The target is ribosomal protein eL22-like 1.

Target sequence: MAPQKDKKPKKSTWRFHLDLTHPVEDGIFDSGNFEQFLREKVKVNGKTGNLGNVVHIERLKNKITVVSEKQFSKRYLKYLTKKYLKKNNLRDWLRVVASDKETYELRYFQISQDEDGSESED

Starting nanobody, numbered sequentially along the chain: EVQLVESGGGLVQTGGSLRLSCTASGSLSSFLIMGWYRQVPGTQYELVAGILLSGGTGYEDSVKGRFTISRDNAKNTLYLQMNSLKPEDTGMYYCAGFLSITRLNSWGQGTQVTVSS

Here is the predicted structure of the unmutated complex.
């Protein structure tokens, strides 16, 4: 995983991704509802609901991309995502995990297939 | 709404075993995720084991290797096999599940597990 400090704020664009693939494909996560939540909760100049041309939110299949013309931290995106998970009673089941320096992924609570096949010898 | 009923709790000595059962009023396959929570009175609920509809399982570190979650769709029952029980496993155990993105299933009434020294 690349260090977070490689991405310095400049006068250009901040771009971050949320990969929602697994929980959406399993039917427990509504990416459209989450996209709307982000549009409503992202603050611009201290105000919510006012994205204008400053913050652009796109959803393509099971991935959301947030593009900002003003300084926007990856950690702020994580915070909003955790807030959504708690609101929808998913926080115990899903973790917001960095998959690379620009991307978060939703992963299930420490679920491993390795554990379920081991006990047939009795 | 699907109702969940826990059973199988009781008093057991350290090192003992118990098997908890959770029976659903509807089809168990309607749950996308199921799991077992526990609570010592005065503390927060702790998710100790979970199972996906696909069969994948996960455990809290403190119970890994000692507890086994399983699902029997023919009996419409979720199980938690608890081995090598410790006094810190004492608590009320609840079965919970998630039916859909907008519907979190209610908890059952719980079953008490008490592990004596």
């Amino acid at each position: 995983m690349a260090p977070q400090k490689d991405k310095k704020p400049k006068k250009s664009t901040w771009r971050f991704h949320l990969d929602l693939t697994h929980p959406v494909e399993d039917g427990i996560f509504d990416s459209g509802n989450f996209e709307q939540f982000l549009r409503e909760k992202v603050k611009v100049n201290g105000k919510t609901g006012n994205l204008g041309n400053v913050v652009h939110i796109e959803r393509l299949k099971n991935k959301i991309t947030v593009v900002s013309e003003k300084q926007f931290s990856k950690r702020y995106l994580k915070y909003l995502t955790k807030k959504y998970l708690k609101k929808n009673n998913l926080r115990d089941w899903l973790r917001v995990v960095a998959s690379d320096k620009e991307t978060y992924e939703l992963r299930y609570f420490q679920i491993s297939q390795d554990e379920d096949g081991s006990e047939s010898e009795d | 709404e699907v109702q969940l009923v826990e059973s199988g709790g009781g008093l057991v000595q350290t090192g003992g075993s118990l098997r908890l059962s959770c029976t659903a009023s509807g089809s168990l396959s309607s749950f996308l995720i199921m799991g077992w929570y526990r609570q010592v009175p005065g503390t927060q609920y702790e998710l100790v084991a979970g199972i996906l509809l696909s069969g994948g399982t996960g455990y809290e570190d403190s119970v890994k290797g000692r507890f086994t979650i399983s699902r029997d769709n023919a009996k419409n029952t979720l199980y938690l096999q608890m081995n090598s029980l410790k006094p810190e496993d004492t608590g009320m155990y609840y079965c919970a599940g998630f039916l859909s993105i907008t519907r979190l299933n209610s908890w059952g009434q719980g079953t008490q597990v008490t592990v004596s020294s």

All structures and binding outcomes here are computational predictions, and none has been measured.

## Variant 1: G58R

Q: The starting design has no reliable docked position, so its residues have no contacts to assign. How would binding shift if the binder took on G58R, in CDR2?

A: It is predicted to weaken. Arginine adds length and positive charge, but the binder still finds no settled position, so contacts cannot explain the loss. The starting design remains the current lead.

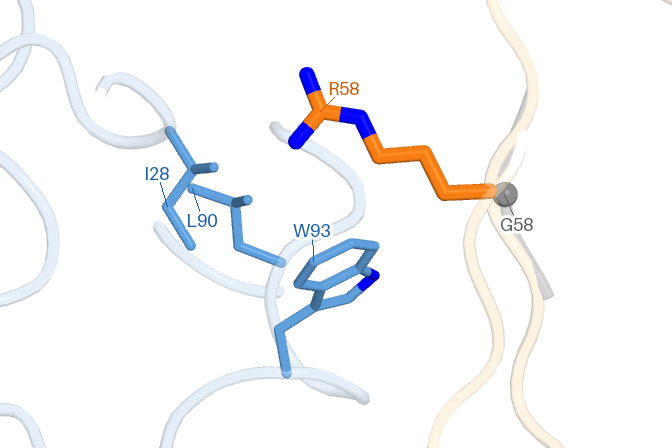
G58R near target Ile28, Leu90 and Trp93 (blue), with the old side chain gray, the new one orange and the old binder laid onto the new pose. The close-ups each come from a single predicted structure, whose polar contacts are dashed; the discussion ignores those that don't recur across predictions.

## Variant 2: G58L

Q: G58L gives the same binder glycine a branched hydrophobic side chain. Is this variant worth synthesizing if my goal is tighter binding?

A: No, it is expected to bind worse. Leucine leaves the docking as uncertain as arginine does, and Gly58 stays.

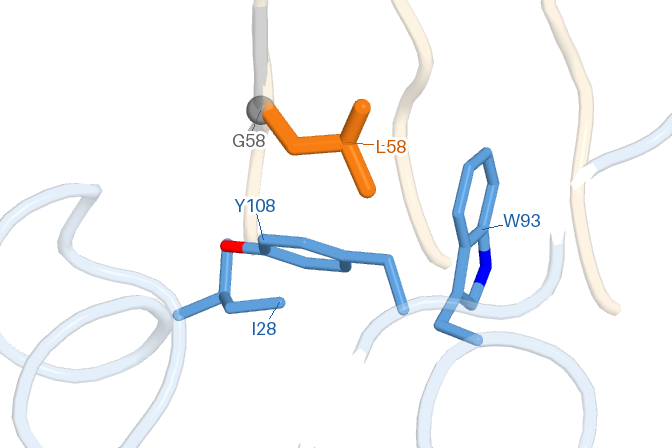
G58L near target Ile28, Trp93 and Tyr108, with the old binder laid onto the new pose.

## Variant 3: L52F

Q: If L52F were made, putting an aromatic ring in place of the binder's CDR2 Leu52, would you call the result a stronger or weaker binder?

A: Weaker, by prediction. Neither version docks convincingly, so the cause is unclear. Leu52 is retained.

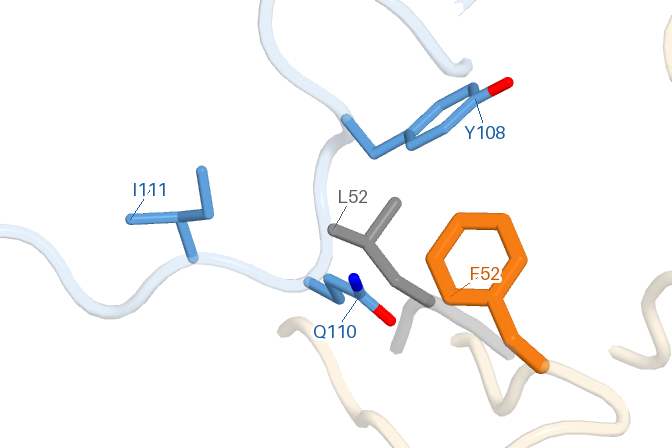
L52F with target Tyr108, Gln110 and Ile111.

## Variant 4: I33V/G56S/G58R/L99S

Q: Should I expect I33V/G56S/G58R/L99S, which alters all three CDRs, to leave binding intact or change it?

A: Expect a change for the worse. The modelled complex remains ill defined, and no single substitution can be blamed. The set is dropped.

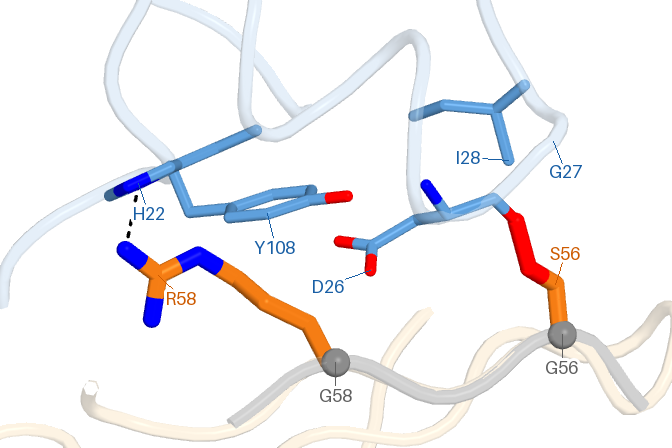
G58R and G56S near target Asp26, Ile28 and Tyr108, with the old binder laid onto the new pose.

## Variant 5: S54T/G58Y/Y59L/I101L

Q: S54T/G58Y/Y59L/I101L reworks CDR2 and reshapes a hydrophobic side chain in CDR3. Is this variant worse at binding than the current lead?

A: Yes, it is predicted to be worse. There are again no dependable contacts to interpret, and the starting design stays.

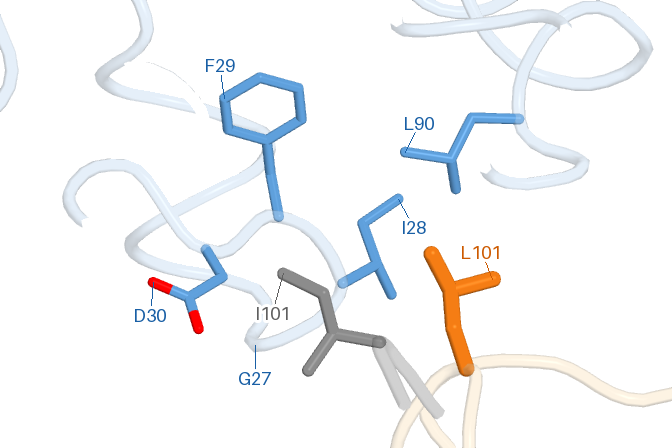
I101L with target Ile28, Phe29, Asp30 and Leu90.

## Variant 6: L104P

Q: L104P replaces a CDR3 leucine with proline, which restricts the backbone. Give me a call: keep, cut, or indifferent?

A: Indifferent; computed binding is about flat. The binder's placement is still unresolved, and the proline is not carried forward.

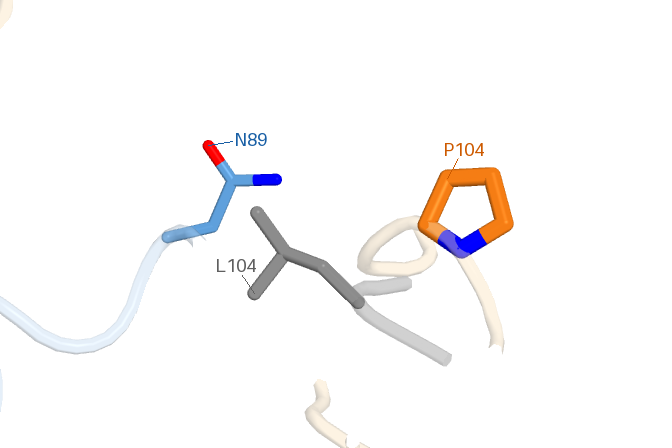
L104P with target Asn89.

## Variant 7: F98Y

Q: Binder Phe98, in CDR3, has no assignable partners. How would binding shift if F98Y added a hydroxyl to its ring?

A: It is predicted to strengthen, and the binder now takes up a defined position. Tyr98 rests against target Ile28, Asn89, Leu90 and Trp93 and hydrogen bonds to the backbone of target Asn88. The ring probably suits this largely hydrophobic patch, while the hydroxyl supplies a directional bond that fixes it in place. This variant becomes the current lead.

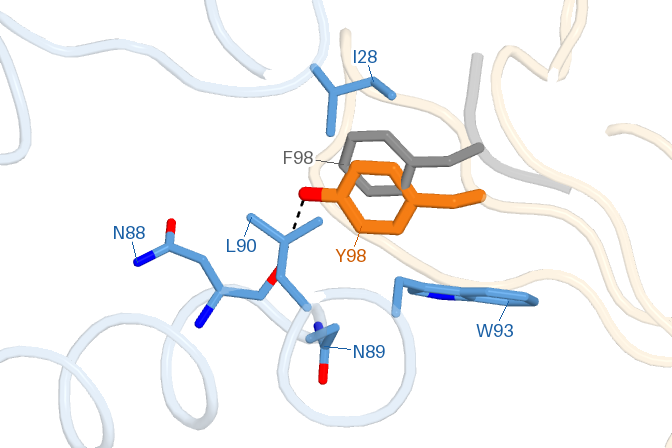
F98Y with target Ile28, Asn88, Asn89, Leu90 and Trp93.

## Variant 8: G58F

Q: Binder Gly58 now only grazes target Gln110 and Ile111. Is the G58F variant worth synthesizing for tighter binding?

A: Yes, the prediction says it is likely worth it. Phe58 lies against target Tyr108, and the binder shifts position. Binder Tyr37 now hydrogen bonds to the backbone of target Asp92 instead of its side chain. Binder Arg103 trades a salt bridge with target Asp30 for a hydrogen bond to the backbone of target Ile28, and binder Leu32 leaves target Gly27.

Aromatic packing plausibly drives the gain. The earlier substitutions at position 58, including the aromatic tyrosine, were made without Tyr98, so the benefit may depend on an already anchored binder. G58F joins F98Y in the current lead.

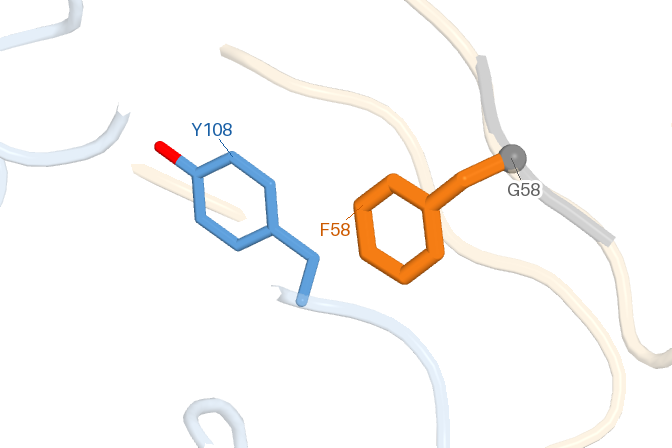
G58F near target Tyr108, with the old binder laid onto the new pose.

## Variant 9: Y98F

Q: Binder Tyr98 bonds to the backbone of target Asn88 and contacts target Asn89, Leu90 and Trp93. If Y98F were made, would you call the result stronger or weaker?

A: Far weaker, as modelled, and the defined docking is lost. Only the hydroxyl is removed, which suggests that its hydrogen bond anchors the interface even with Phe58 present. Tyr98 stays.

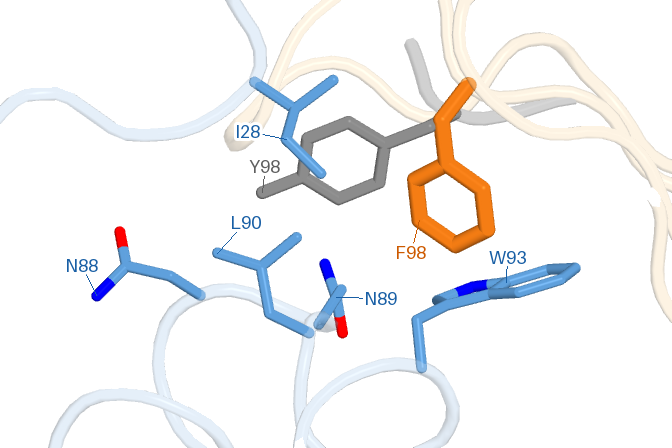
Y98F with target Asn88, Asn89, Leu90 and Trp93.

## Variant 10: G56R

Q: Binder Gly56, in CDR2, makes no lasting contact with the target. Should I expect G56R to leave binding intact or change it?

A: Expect a large change for the worse. The binder no longer docks reliably. In this sequence the loop may accommodate arginine poorly, though the contacts offer no explanation. The current lead is unchanged.

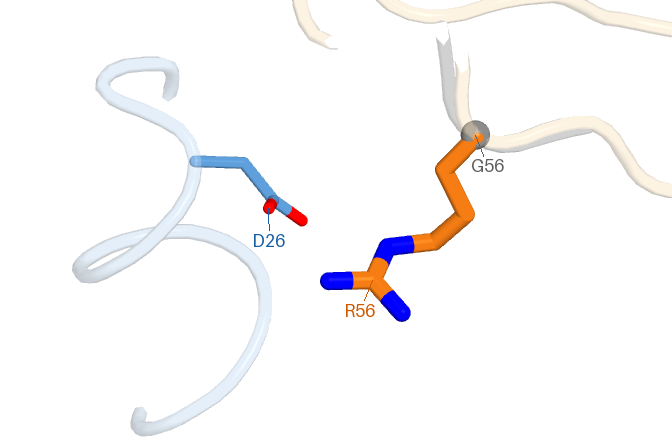
G56R near target Asp26, with the variant laid onto the earlier design's pose.

## Variant 11: S54T

Q: Binder Ser54, also in CDR2, has no consistent target partner. Is the S54T variant worse at binding than the current lead?

A: Yes, far worse in the prediction, with no trustworthy placement remaining. Threonine branches close to the backbone and might disturb the loop's shape, but no direct contact accounts for the loss. Ser54 stays.

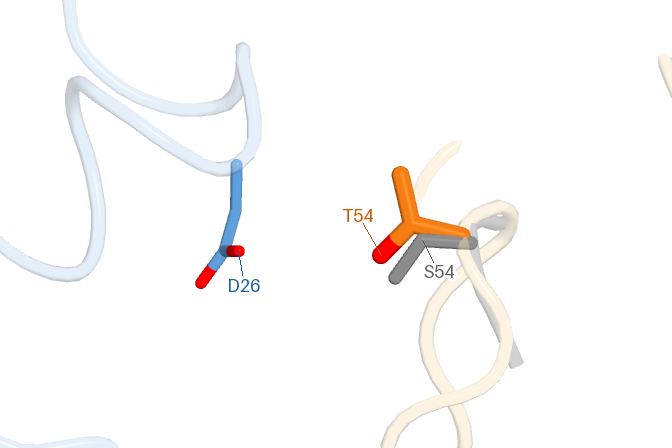
S54T near target Asp26, with the variant laid onto the earlier design's pose.

## Variant 12: G35M

Q: Binder Gly35, in CDR1, just brushes target Trp93. What is your call on G35M: keep, cut, or indifferent?

A: Cut; predicted binding worsens sharply and the docking becomes uncertain. Glycine probably leaves room for the target's bulky tryptophan, and methionine would intrude on that space.

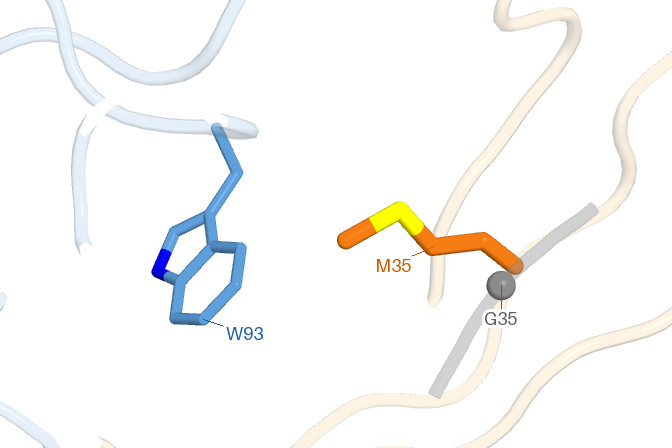
G35M with target Trp93.

## Variant 13: I33L/L52P/G97I/Y98A

Q: Binder Ile33 contacts target Ile28, Trp93 and Tyr108, and binder Leu52 meets target Asp26 and Tyr108. In CDR3, Gly97 skims target Trp93, while Tyr98 has its packing and its bond to target Asn88. How would binding shift with I33L/L52P/G97I/Y98A?

A: It is predicted to weaken greatly, leaving no clear binding position. Losing Tyr98 could be enough, judging by Y98F, but the other substitutions may contribute. None is kept.

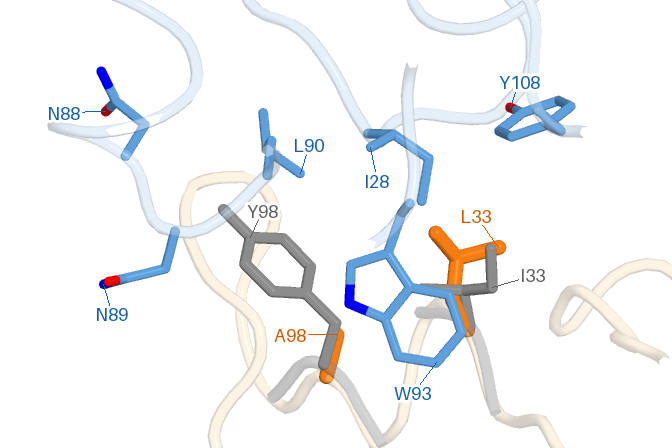
Y98A and I33L near target Ile28, Asn88, Trp93 and Tyr108, with the variant laid onto the earlier design's pose.

## Variant 14: I33V/G56R/S100R/L104R

Q: In CDR1, Ile33 touches target Ile28, Trp93 and Tyr108. Binder Gly56 and Ser100 lack steady partners, and binder Leu104 only grazes target Asn89. Is I33V/G56R/S100R/L104R worth synthesizing for tighter binding?

A: Yes, likely worth it, since computed binding improves. Binder Arg56 forms a salt bridge with target Asp26. Val33 packs only against target Trp93, and binder Leu52 loses target Tyr108. In CDR3, Arg100 finds no steady partner and Arg104 hardly reaches target Asn89.

The salt bridge is a tempting explanation, but G56R alone is strongly unfavorable, so any benefit from it appears to depend on the accompanying changes. All four substitutions enter the current lead.

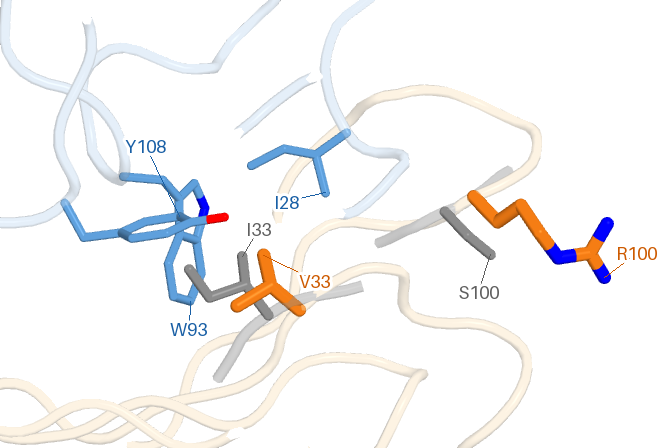
I33V and S100R with target Ile28, Trp93 and Tyr108.

## Variant 15: L32Q/F58W/Y59F/R103K

Q: Binder Leu32 sits against target Ile28, Phe58 against target Tyr108 and Phe109, and Tyr59 lightly against target Phe109. Binder Arg103 hydrogen bonds to target Ile28 and Asn89. Would L32Q/F58W/Y59F/R103K give a stronger or weaker binder?

A: Weaker, by prediction. Gln32 adds a hydrogen bond to the backbone of target Asp26 and contact with target Gly27, while Phe59 brushes target Gln110. However, Trp58 loses target Phe109, and Lys103 keeps only its backbone bond to target Asn89. Elsewhere, binder Leu52 and Tyr98 regain target Tyr108 and Ile28 respectively, and binder Leu47 loses target Trp93. The losses may outweigh the gains, although no substitution is isolated. The set is dropped.

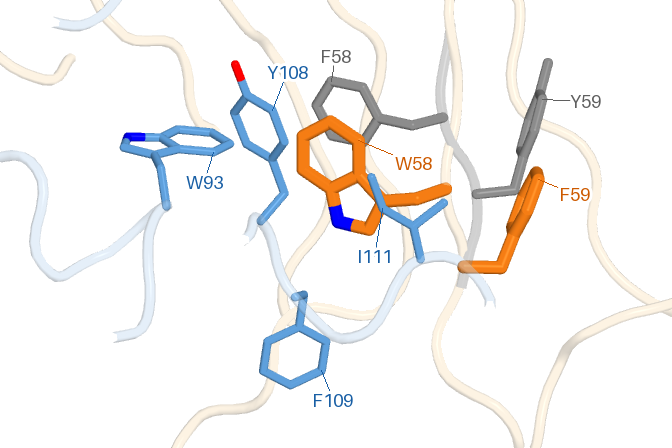
F58W and Y59F with target Trp93, Tyr108, Phe109 and Ile111.

## Variant 16: V33I

Q: Binder Val33 rests against target Trp93. Should I expect V33I, which restores the original residue, to leave binding intact or change it?

A: Expect it to change for the worse. Ile33 keeps target Trp93 and adds target Tyr108, so lost packing is not the explanation. The smaller valine may let the surrounding loops settle better in this background. Val33 stays.

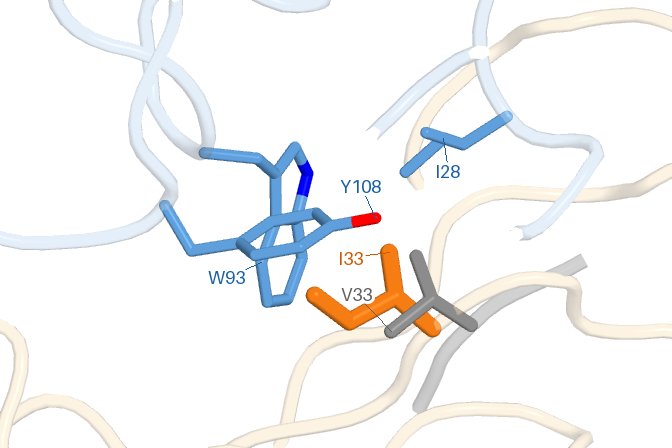
V33I with target Ile28, Trp93 and Tyr108.

## Variant 17: S54T

Q: Binder Ser54 still has no regular target contact, but its loop now carries Arg56. Is S54T worse at binding than the current lead?

A: Yes, it is modelled as worse, although this time the binder stays docked. Thr54 grazes target Asp26. Binder Leu52 gains target Tyr108 and binder Tyr98 gains target Ile28, but framework Leu47 loses target Trp93 and framework Glu60 loses target Phe109. A change in loop shape may tilt the framework away from the target. Ser54 is kept.

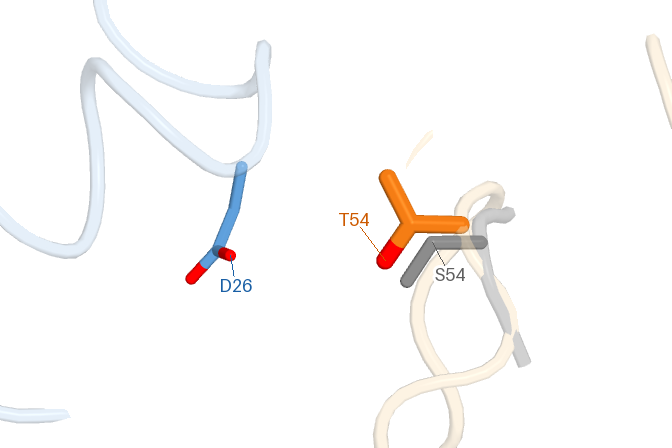
S54T with target Asp26.

## What the target favors

The best design is variant 14, which carries I33V/G56R/G58F/F98Y/S100R/L104R. It is predicted to bind far better than the start, with moderate confidence in the modelled interface.

Final sequence: EVQLVESGGGLVQTGGSLRLSCTASGSLSSFLVMGWYRQVPGTQYELVAGILLSGRTFYEDSVKGRFTISRDNAKNTLYLQMNSLKPEDTGMYYCAGYLRITRRNSWGQGTQVTVSS

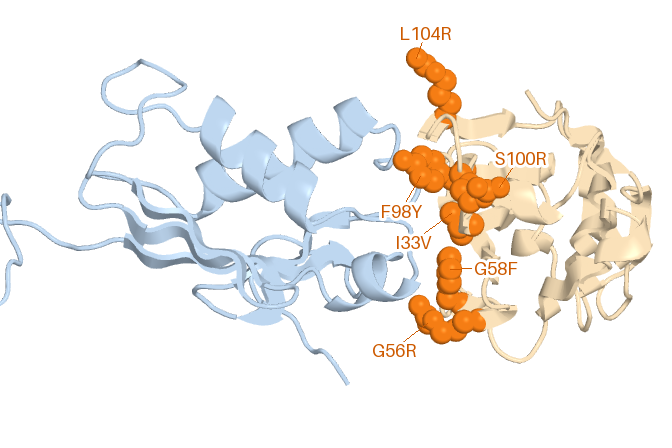
The whole final complex, with the target pale blue, the binder pale orange and the side chains that differ from the start as orange spheres.

The predictions favor a binder that surrounds target Trp93 with hydrophobic side chains and hydrogen bonds to the nearby backbone. Tyrosine at binder position 98 is the clearest requirement, with its ring against target Leu90 and Trp93 and its hydroxyl at target Asn88. Binder Val33, Tyr37, Leu47 and Ala96 also line the tryptophan. Binder Tyr37, Arg103 and Asn105 bond to the target backbone at Asp92, Ile28 and Asn89 respectively.

In CDR2, the predictions favor phenylalanine at 58, facing target Tyr108 and Phe109. Binder Arg56 pairs with target Asp26, but is favored only as part of the set with Val33, Arg100 and Arg104. The separate value of those last two arginines is unknown.

The binder changes to avoid, on these predictions, are removing the Tyr98 hydroxyl, putting a bulky residue such as methionine at 35, replacing Ser54 with threonine, and enlarging Val33 back to isoleucine.